The site on this target, a protein-tyrosine-phosphatase from Gammaproteobacteria, posed a problem of mixed chemistry. Its loops placed hydrophobic side chains beside polar groups, so a binder had to cover the former without stranding the latter away from water. The binder was a nanobody, numbered here sequentially along its chain. All structures and binding effects below were predicted rather than measured.

Target sequence: MPSGGHGGRVRNTVSRVFNHILVVCTGNICRSPMAEALLRARLGRRVRQVASAGTGALVGFPADPLAVEVAAEHGLDLSAHRARQVALPLLSSADLILTLDQSHSDWLNRHYPQLRGRVHKLLRWCGNADVQDPYQRPRAAFVQAFTDIEAGVEDWLQRL

Starting nanobody: QVQLQESGGGLVQAGGSLRLSCAASGRTFRINLSGWFRQAPGKEREFVAAISSIGGLTNYADSVKGRFTISRDNAKNTVYLQMNSLKPEDTAVYYCAAHVLLRSGVFELYWGQGTQVTVSS

Folding the sequences together gives this model.
């Protein structure tokens, strides 16, 4: 909260909407690590925890080198990221679950229908579009994915 | 389906070198990403190195940068870990992993059974 200090602002309703955000993609090495890092950086103390996981995670692998490179160009450090599998304890602790594409939302709604009200696409406010999977594609695909992620994050910031 | 077999482990003195191999066999269609992990007694398994099939891009844990080199031989479906300047702290069971595109069009992650590396002081 570097700038704060204005009296009369109602912080309770904004700062207490979401404590834990979970970002979900497939492998948890390309899209969701970039989105996690960006959300954490932009929300700061407005959220307790931001994490990410995959529906079919490459458990233990670091973020894709191209994801690391593109994120670093935007001041985000993915070097400590290790992929993890979506599991009920992680999902249950999240107030908001953000998915990178419709297949992730469909997967979650099928396996965990009790969480349906918490699951929304990252690009919900950008025509409910998908962030395309850059895995095994050239650097330009990672740049495009990051650009889409950034747009989705900015829209969510206005609503959190 | 796909089987990964590590080899090249053993006992070596500090400062020495070893080369680990991970051979993939079975009905592989394409290996997209290969990696090495290790687990020391009483510790969690940790990432060591990875190599992508596209562009040969590599990634290393900070603890091994400059000492270990991952490489691959596509003709042999084999991934290597060259370990130089070994330290007692490198003592662990080393596991290889591969993210494989199967003939069915499905991606799967496979793990080897591990090979012991012991570095004596």
């Amino acid at each position: 909260m570097p700038s704060g200090g204005h009296g009369g602002r109602v912080r309770n309703t904004v700062s207490r909407v979401f404590n834990h955000i979970l970002v979900v993609c497939t492998g948890n090495i390309c899209r969701s690590p970039m989105a996690e890092a960006l959300l954490r950086a932009r929300l700061g103390r407005r959220v307790r925890q931001v994490a990410s996981a995959g529906t079919g995670a490459l458990v233990g692998f670091p973020a894709d080198p191209l994801a690391v490179e593109v994120a670093a160009e935007h001041g985000l450090d993915l070097s400590a990221h290790r992929a993890r599998q979506v599991a009920l304890p992680l999902l249950s602790s999240a107030d908001l679950i953000l998915t990178l594409d419709q297949s992730h939302s469909d997967w979650l709604n099928r396996h965990y229908p009790q969480l349906r009200g918490r699951v929304h696409k990252l690009l919900r406010w950008c025509g409910n579009a998908d962030v395309q999977d850059p895995y095994q594609r050239p650097r330009a695909a990672f740049v495009q994915a990051f650009t889409d992620i950034e747009a989705g994050v900015e829209d969510w910031l206005q609503r959190l | 389906q796909v089987q990964l077999q590590e080899s090249g482990g053993g006992l070596v003195q500090a400062g020495g070198s070893l080369r680990l191999s991970c051979a993939a066999s079975g009905r592989t269609f394409r290996i997209n990403l290969s990696g090495w992990f290790r687990q020391a007694p009483g510790k969690e398994r940790e990432f060591v190195a990875a190599i992508s099939s596209i562009g040969g891009l590599t990634n290393y844990a900070d603890s091994v940068k400059g000492r270990f080199t991952i490489s691959r031989d596509n003709a042999k479906n084999t991934v290597y870990l060259q370990m130089n300047s070994l330290k007692p702290e490198d003592t662990a069971v080393y596991y290889c992993a591969a993210h494989v595109l199967l003939r069915s069009g499905v991606f799967e992650l496979y793990w080897g059974q591990g090979t012991q590396v012991t570095v004596s002081s």

Each mutant was built from, and compared with, the best design so far, called the parent sequence.

## Mutant 1: N32S/I54V/L109N

The binder's Asn32 (CDR1) and Ile54 (CDR2) rested against target Gln136, with Asn32 also making a backbone hydrogen bond, while Leu109 (CDR3) covered target Leu58. With N32S/I54V/L109N, predicted binding was far looser. No reliable bound arrangement emerged, so the cause could not be traced.

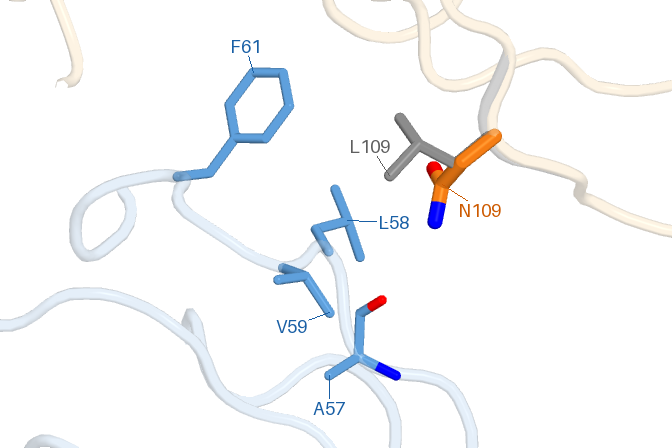
L109N, overlaid on the parent's pose near target Leu58 and Phe61, with the old side chain gray, the new orange and the target blue. The close-ups each come from a single predicted structure, whose polar contacts are dashed; only those that persist from model to model count as bonds in the text.

## Mutant 2: N32H/I54T/L57P

N32H/I54T/L57P changed two neighbors of target Gln136, plus CDR2's Leu57, which touched target Pro65 and Leu66. The computed outcome was essentially no change. His32 preserved the old contacts, and Pro57 reached only Pro65. Thr54 gained a hydrogen bond to Gln136 as binder Ser53 lost one, perhaps an even trade.

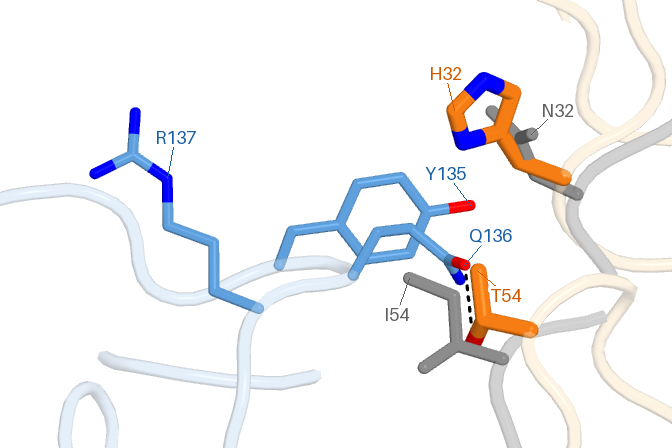
N32H and I54T beside target Tyr135, Gln136 and Arg137.

## Mutant 3: T58D

Thr58 in CDR2 only grazed target Pro65. According to the model, T58D likely had little effect on binding. The aspartate found no lasting partner, suggesting that its charge stayed in water.

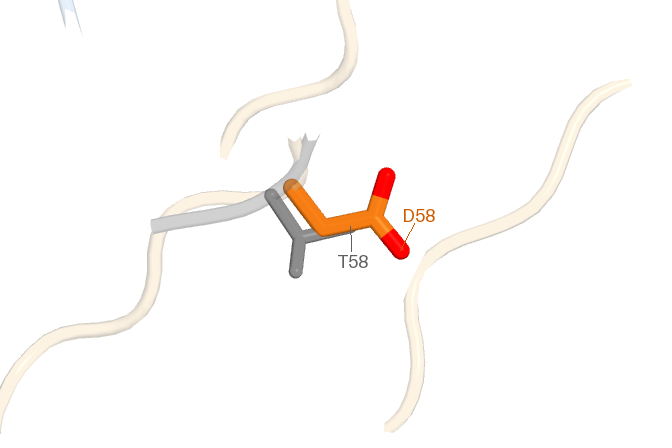
T58D, with no target residue close enough to show.

## Mutant 4: H99R

His99 in CDR3 lay against target Leu58 and Tyr135 and hydrogen-bonded to the tyrosine. Introducing H99R gave much looser predicted binding. The complex could not be modelled with confidence; a long, charged side chain may have fitted poorly where a compact ring had sat.

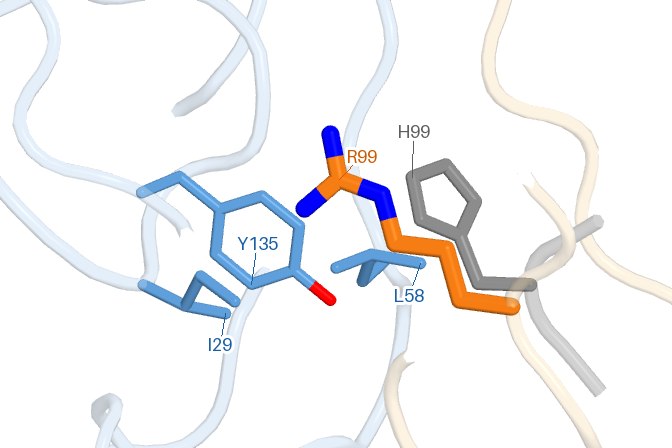
H99R near target Ile29, Leu58 and Tyr135.

## Mutant 5: S34T/S52T/S53T

Binder Ser34 brushed target Phe61, Ser52 brushed target Gln136, and Ser53 hydrogen-bonded to that glutamine. S34T/S52T/S53T added a methyl group to each, and predicted binding hardly changed. Thr34 still brushed Phe61, but Thr52 and Thr53 lost steady contact, and binder Asn32 and Ile54 also loosened their hold on Gln136. These losses left the steady outcome unexplained.

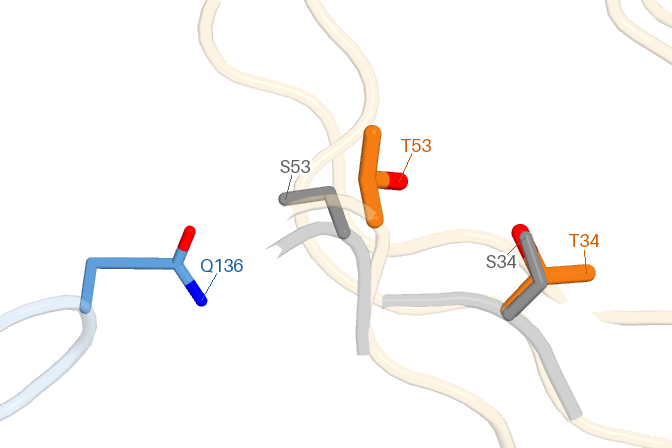
S34T and S53T, shown with target Gln136.

## Mutant 6: S52R/I54V/F107Y

In CDR2, Ser52 skimmed target Gln136 and Ile54 leaned on it; CDR3's Phe107 lay against target Tyr135. The model indicated that S52R/I54V/F107Y likely enhanced binding, and this became the parent sequence. Arg52 formed a salt bridge with target Asp64, while Val54 and Tyr107 made only light contact. The charge pair was a plausible cause, though it was not tested alone.

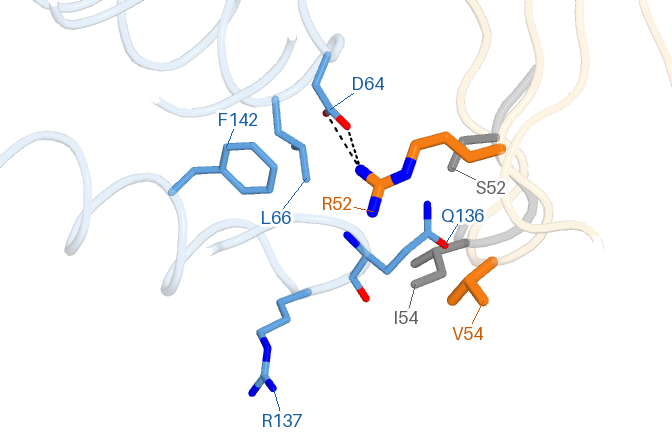
S52R and I54V near target Asp64, Leu66, Gln136 and Phe142.

## Mutant 7: H99R

In the new parent, binder His99 still bridged target Leu58 and Tyr135. With H99R, modelled binding was far looser. Arg99 touched Leu58 but lost both the packing and the hydrogen bond with Tyr135, and contacts shifted across CDR1 and CDR2. Arginine apparently could not reproduce the ring's fit in either background.

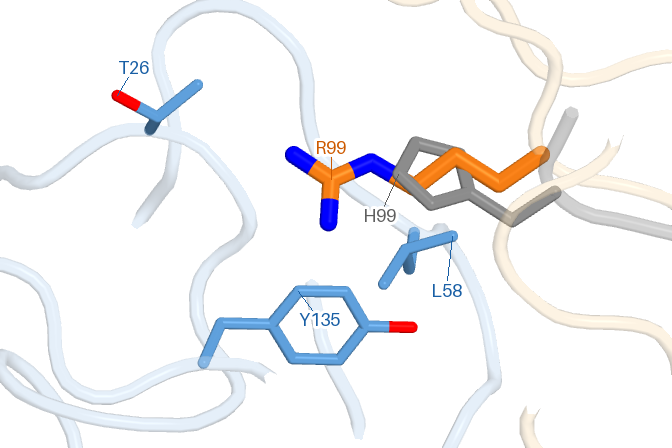
H99R beside target Thr26, Leu58 and Tyr135.

## Mutant 8: S34T/R52K/L109N

Binder Ser34 grazed target Phe61, Arg52 paired with target Asp64, and Leu109 covered target Leu58. For S34T/R52K/L109N, the computed outcome was a steep decline. Thr34 changed little and Lys52 kept the salt bridge, while Asn109 traded hydrophobic packing for a hydrogen bond to the backbone of target Ala57. That trade, or the loss of arginine's broad guanidinium group, may have been costly.

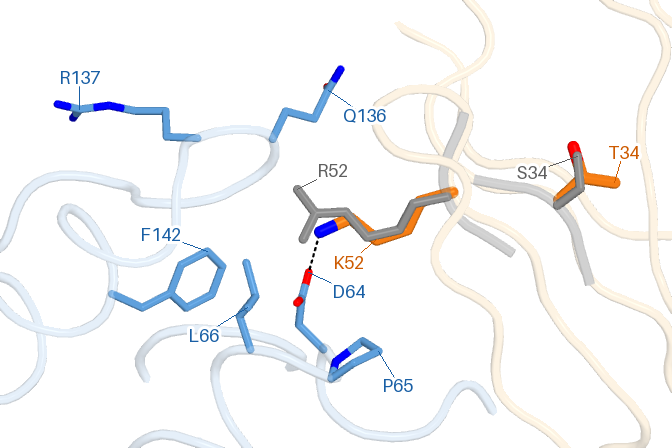
R52K and S34T, with target Asp64, Leu66 and Gln136.

## Mutant 9: N32D/S34T/L109N

Binder Asn32 now touched target Tyr135 as well as Gln136; Ser34 and Leu109 sat as before. The model suggested that N32D/S34T/L109N likely diminished binding. Asp32 and Thr34 kept the old contacts, Asn109 again bonded to target Ala57, and binder His99 lost its hydrogen bond to Tyr135. All three mutants carrying L109N had declined, implicating it without isolating it.

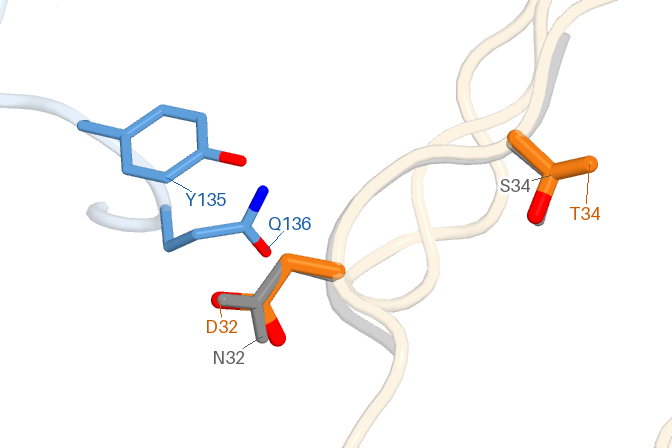
N32D and S34T, with target Tyr135 and Gln136.

## Mutant 10: N32G/L101Q

Binder Asn32 lay on target Tyr135 and Gln136, bonding to the latter, whereas CDR3's Leu101 had no regular partner. Introducing N32G/L101Q gave looser predicted binding. Gly32 scarcely reached either residue and Gln101 stayed free, so contacts lost without replacement were the likely cost.

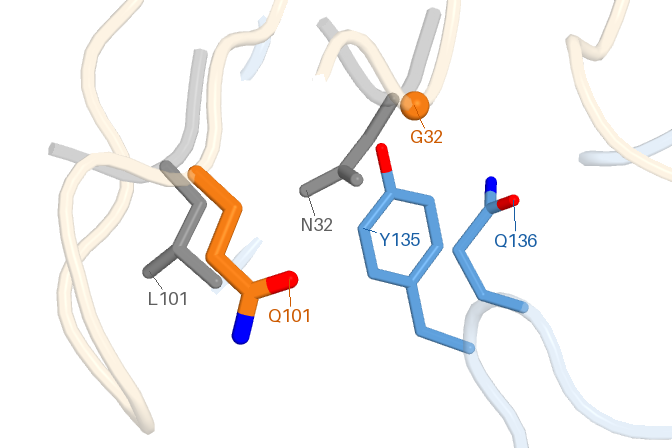
N32G and L101Q, shown with target Tyr135 and Gln136.

## Mutant 11: S53R/Y107K/L109P

Binder Ser53 and Tyr107 lightly touched target Gln136 and Tyr135, respectively, and Leu109 covered target Leu58. After S53R/Y107K/L109P, predicted binding declined sharply. Arg53 and Pro109 made no stable contact, although Lys107 reached Leu58 and binder Leu101 reached Tyr135. Lysine was probably a poor replacement for the leucine cover, and proline may have distorted CDR3.

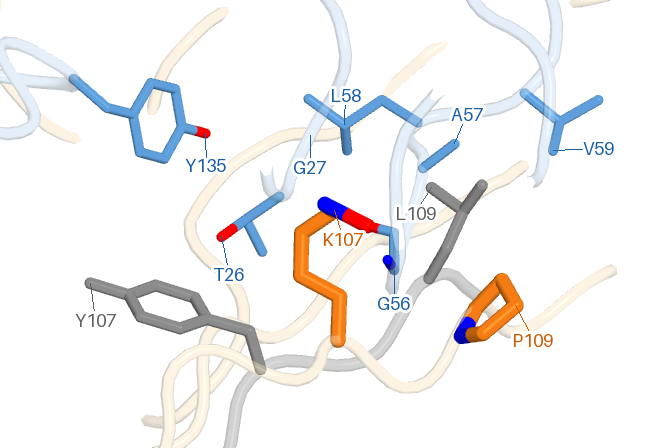
Y107K and L109P near target Leu58, Val59 and Tyr135.

## Mutant 12: H99V

H99V replaced the binder histidine between target Leu58 and Tyr135. By the model's account, it likely weakened binding. Val99 packed against target Leu58 and Phe61 but lost Tyr135, and binder Asn32 lost its backbone bond to Gln136. Like arginine, valine failed to engage the tyrosine, suggesting that packing on Leu58 was not enough.

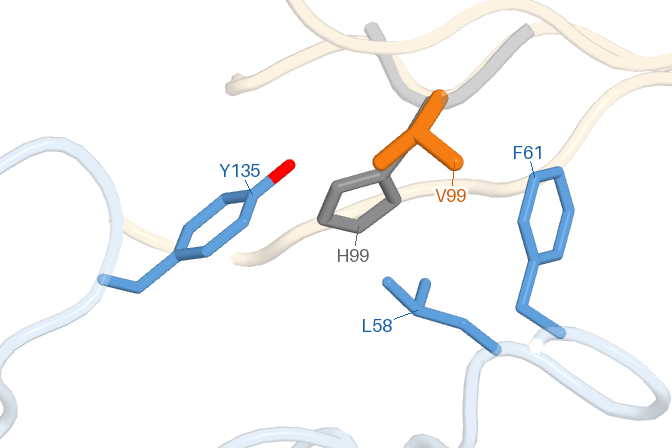
H99V among target Leu58, Phe61 and Tyr135.

## Mutant 13: S53A

Binder Ser53 made only glancing contact with target Gln136 in this parent. With S53A, predicted binding held steady. Ala53 had no consistent contact, so the hydroxyl had apparently contributed little here.

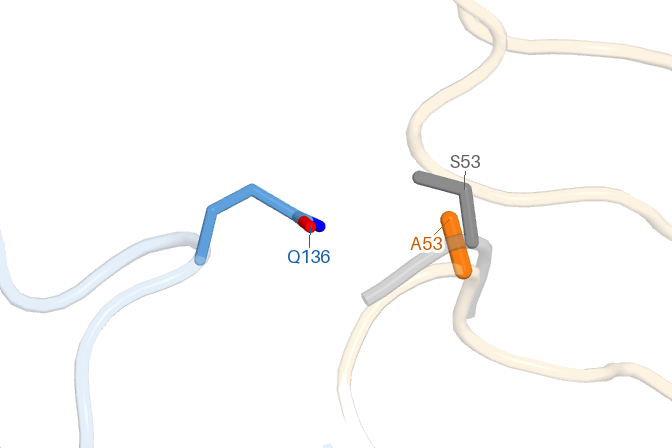
S53A near target Gln136.

## Mutant 14: L33T/L101Q

Leu33 in CDR1 rested on target Phe61, while binder Leu101 lacked a partner. For L33T/L101Q, the computed outcome was an improvement, and both substitutions entered the parent sequence. Thr33 touched target Leu58 and Phe61 and hydrogen-bonded to Tyr135, while binder Arg52 and Val54 closed on Gln136. Gln101 stayed free. Threonine's methyl and hydroxyl probably suited this boundary between hydrophobic and polar surface.

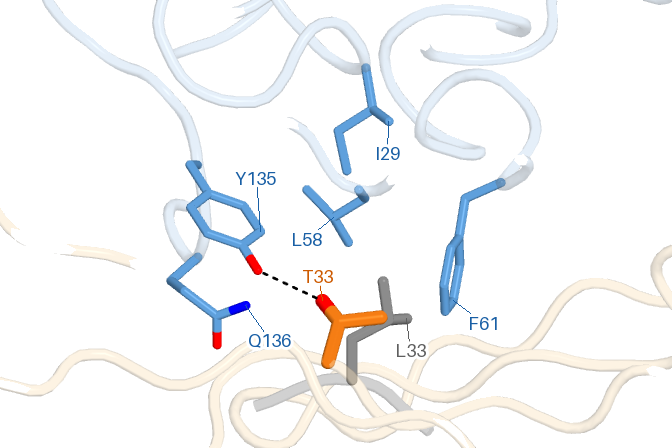
L33T among target Leu58, Phe61, Tyr135 and Gln136.

## Mutant 15: N32G

Binder Asn32 still contacted target Tyr135 and Gln136. The model indicated that N32G likely enhanced binding, and it was kept. Gly32 hardly touched the target, but neighboring Thr33 now packed on Tyr135, replaced its earlier bond to it with a backbone hydrogen bond, and also bonded to Gln136. This design differed from mutant 10 only by L33T, so glycine's room or flexibility seemed to help when threonine could exploit it.

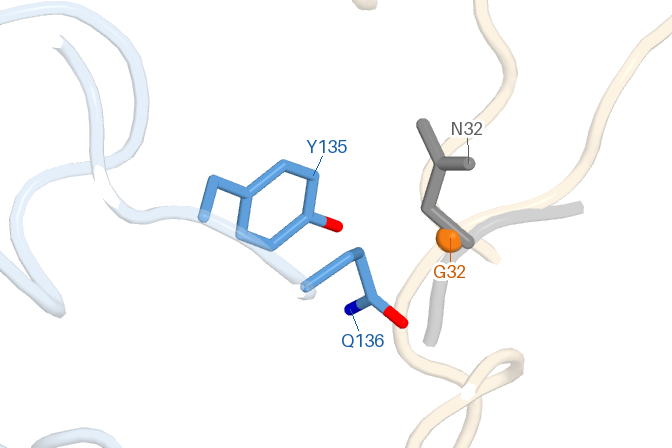
N32G beside target Tyr135 and Gln136.

## What the target wanted

Mutant 15 was the best design overall, with a confidently modelled interface and far better predicted binding than the start. It carried N32G/L33T/S52R/I54V/L101Q/F107Y.

Final sequence: QVQLQESGGGLVQAGGSLRLSCAASGRTFRIGTSGWFRQAPGKEREFVAAIRSVGGLTNYADSVKGRFTISRDNAKNTVYLQMNSLKPEDTAVYYCAAHVQLRSGVYELYWGQGTQVTVSS

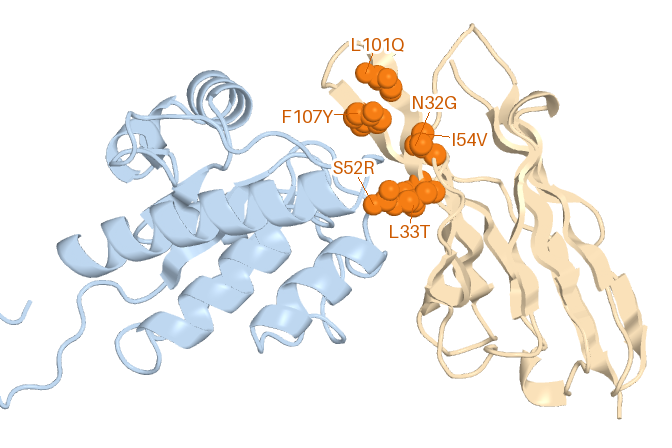
The final complex, with the target pale blue, the binder pale orange and substituted side chains as orange spheres.

The predictions favored hydrophobic cover for target Leu58, Val59 and Phe61, supplied by binder Leu109, with Phe37, Ala50 and Ala97 around the phenylalanine. Target Tyr135 was best served by side chains that could both pack and hydrogen-bond, namely binder His99 and Thr33, the latter preceded by Gly32. Binder Tyr107 added aromatic packing.

In CDR2, the favored design used Arg52 to pair with target Asp64 while lying against Leu66, Gln136 and Phe142. Binder Ser53 and Val54 held Gln136, partly through backbone bonds, and positions 53 and 58 tolerated some change.

The predictions argued against arginine or valine at binder position 99, and against Gly32 beside Leu33. Less directly, since these substitutions never appeared alone, they disfavored asparagine or proline in place of Leu109.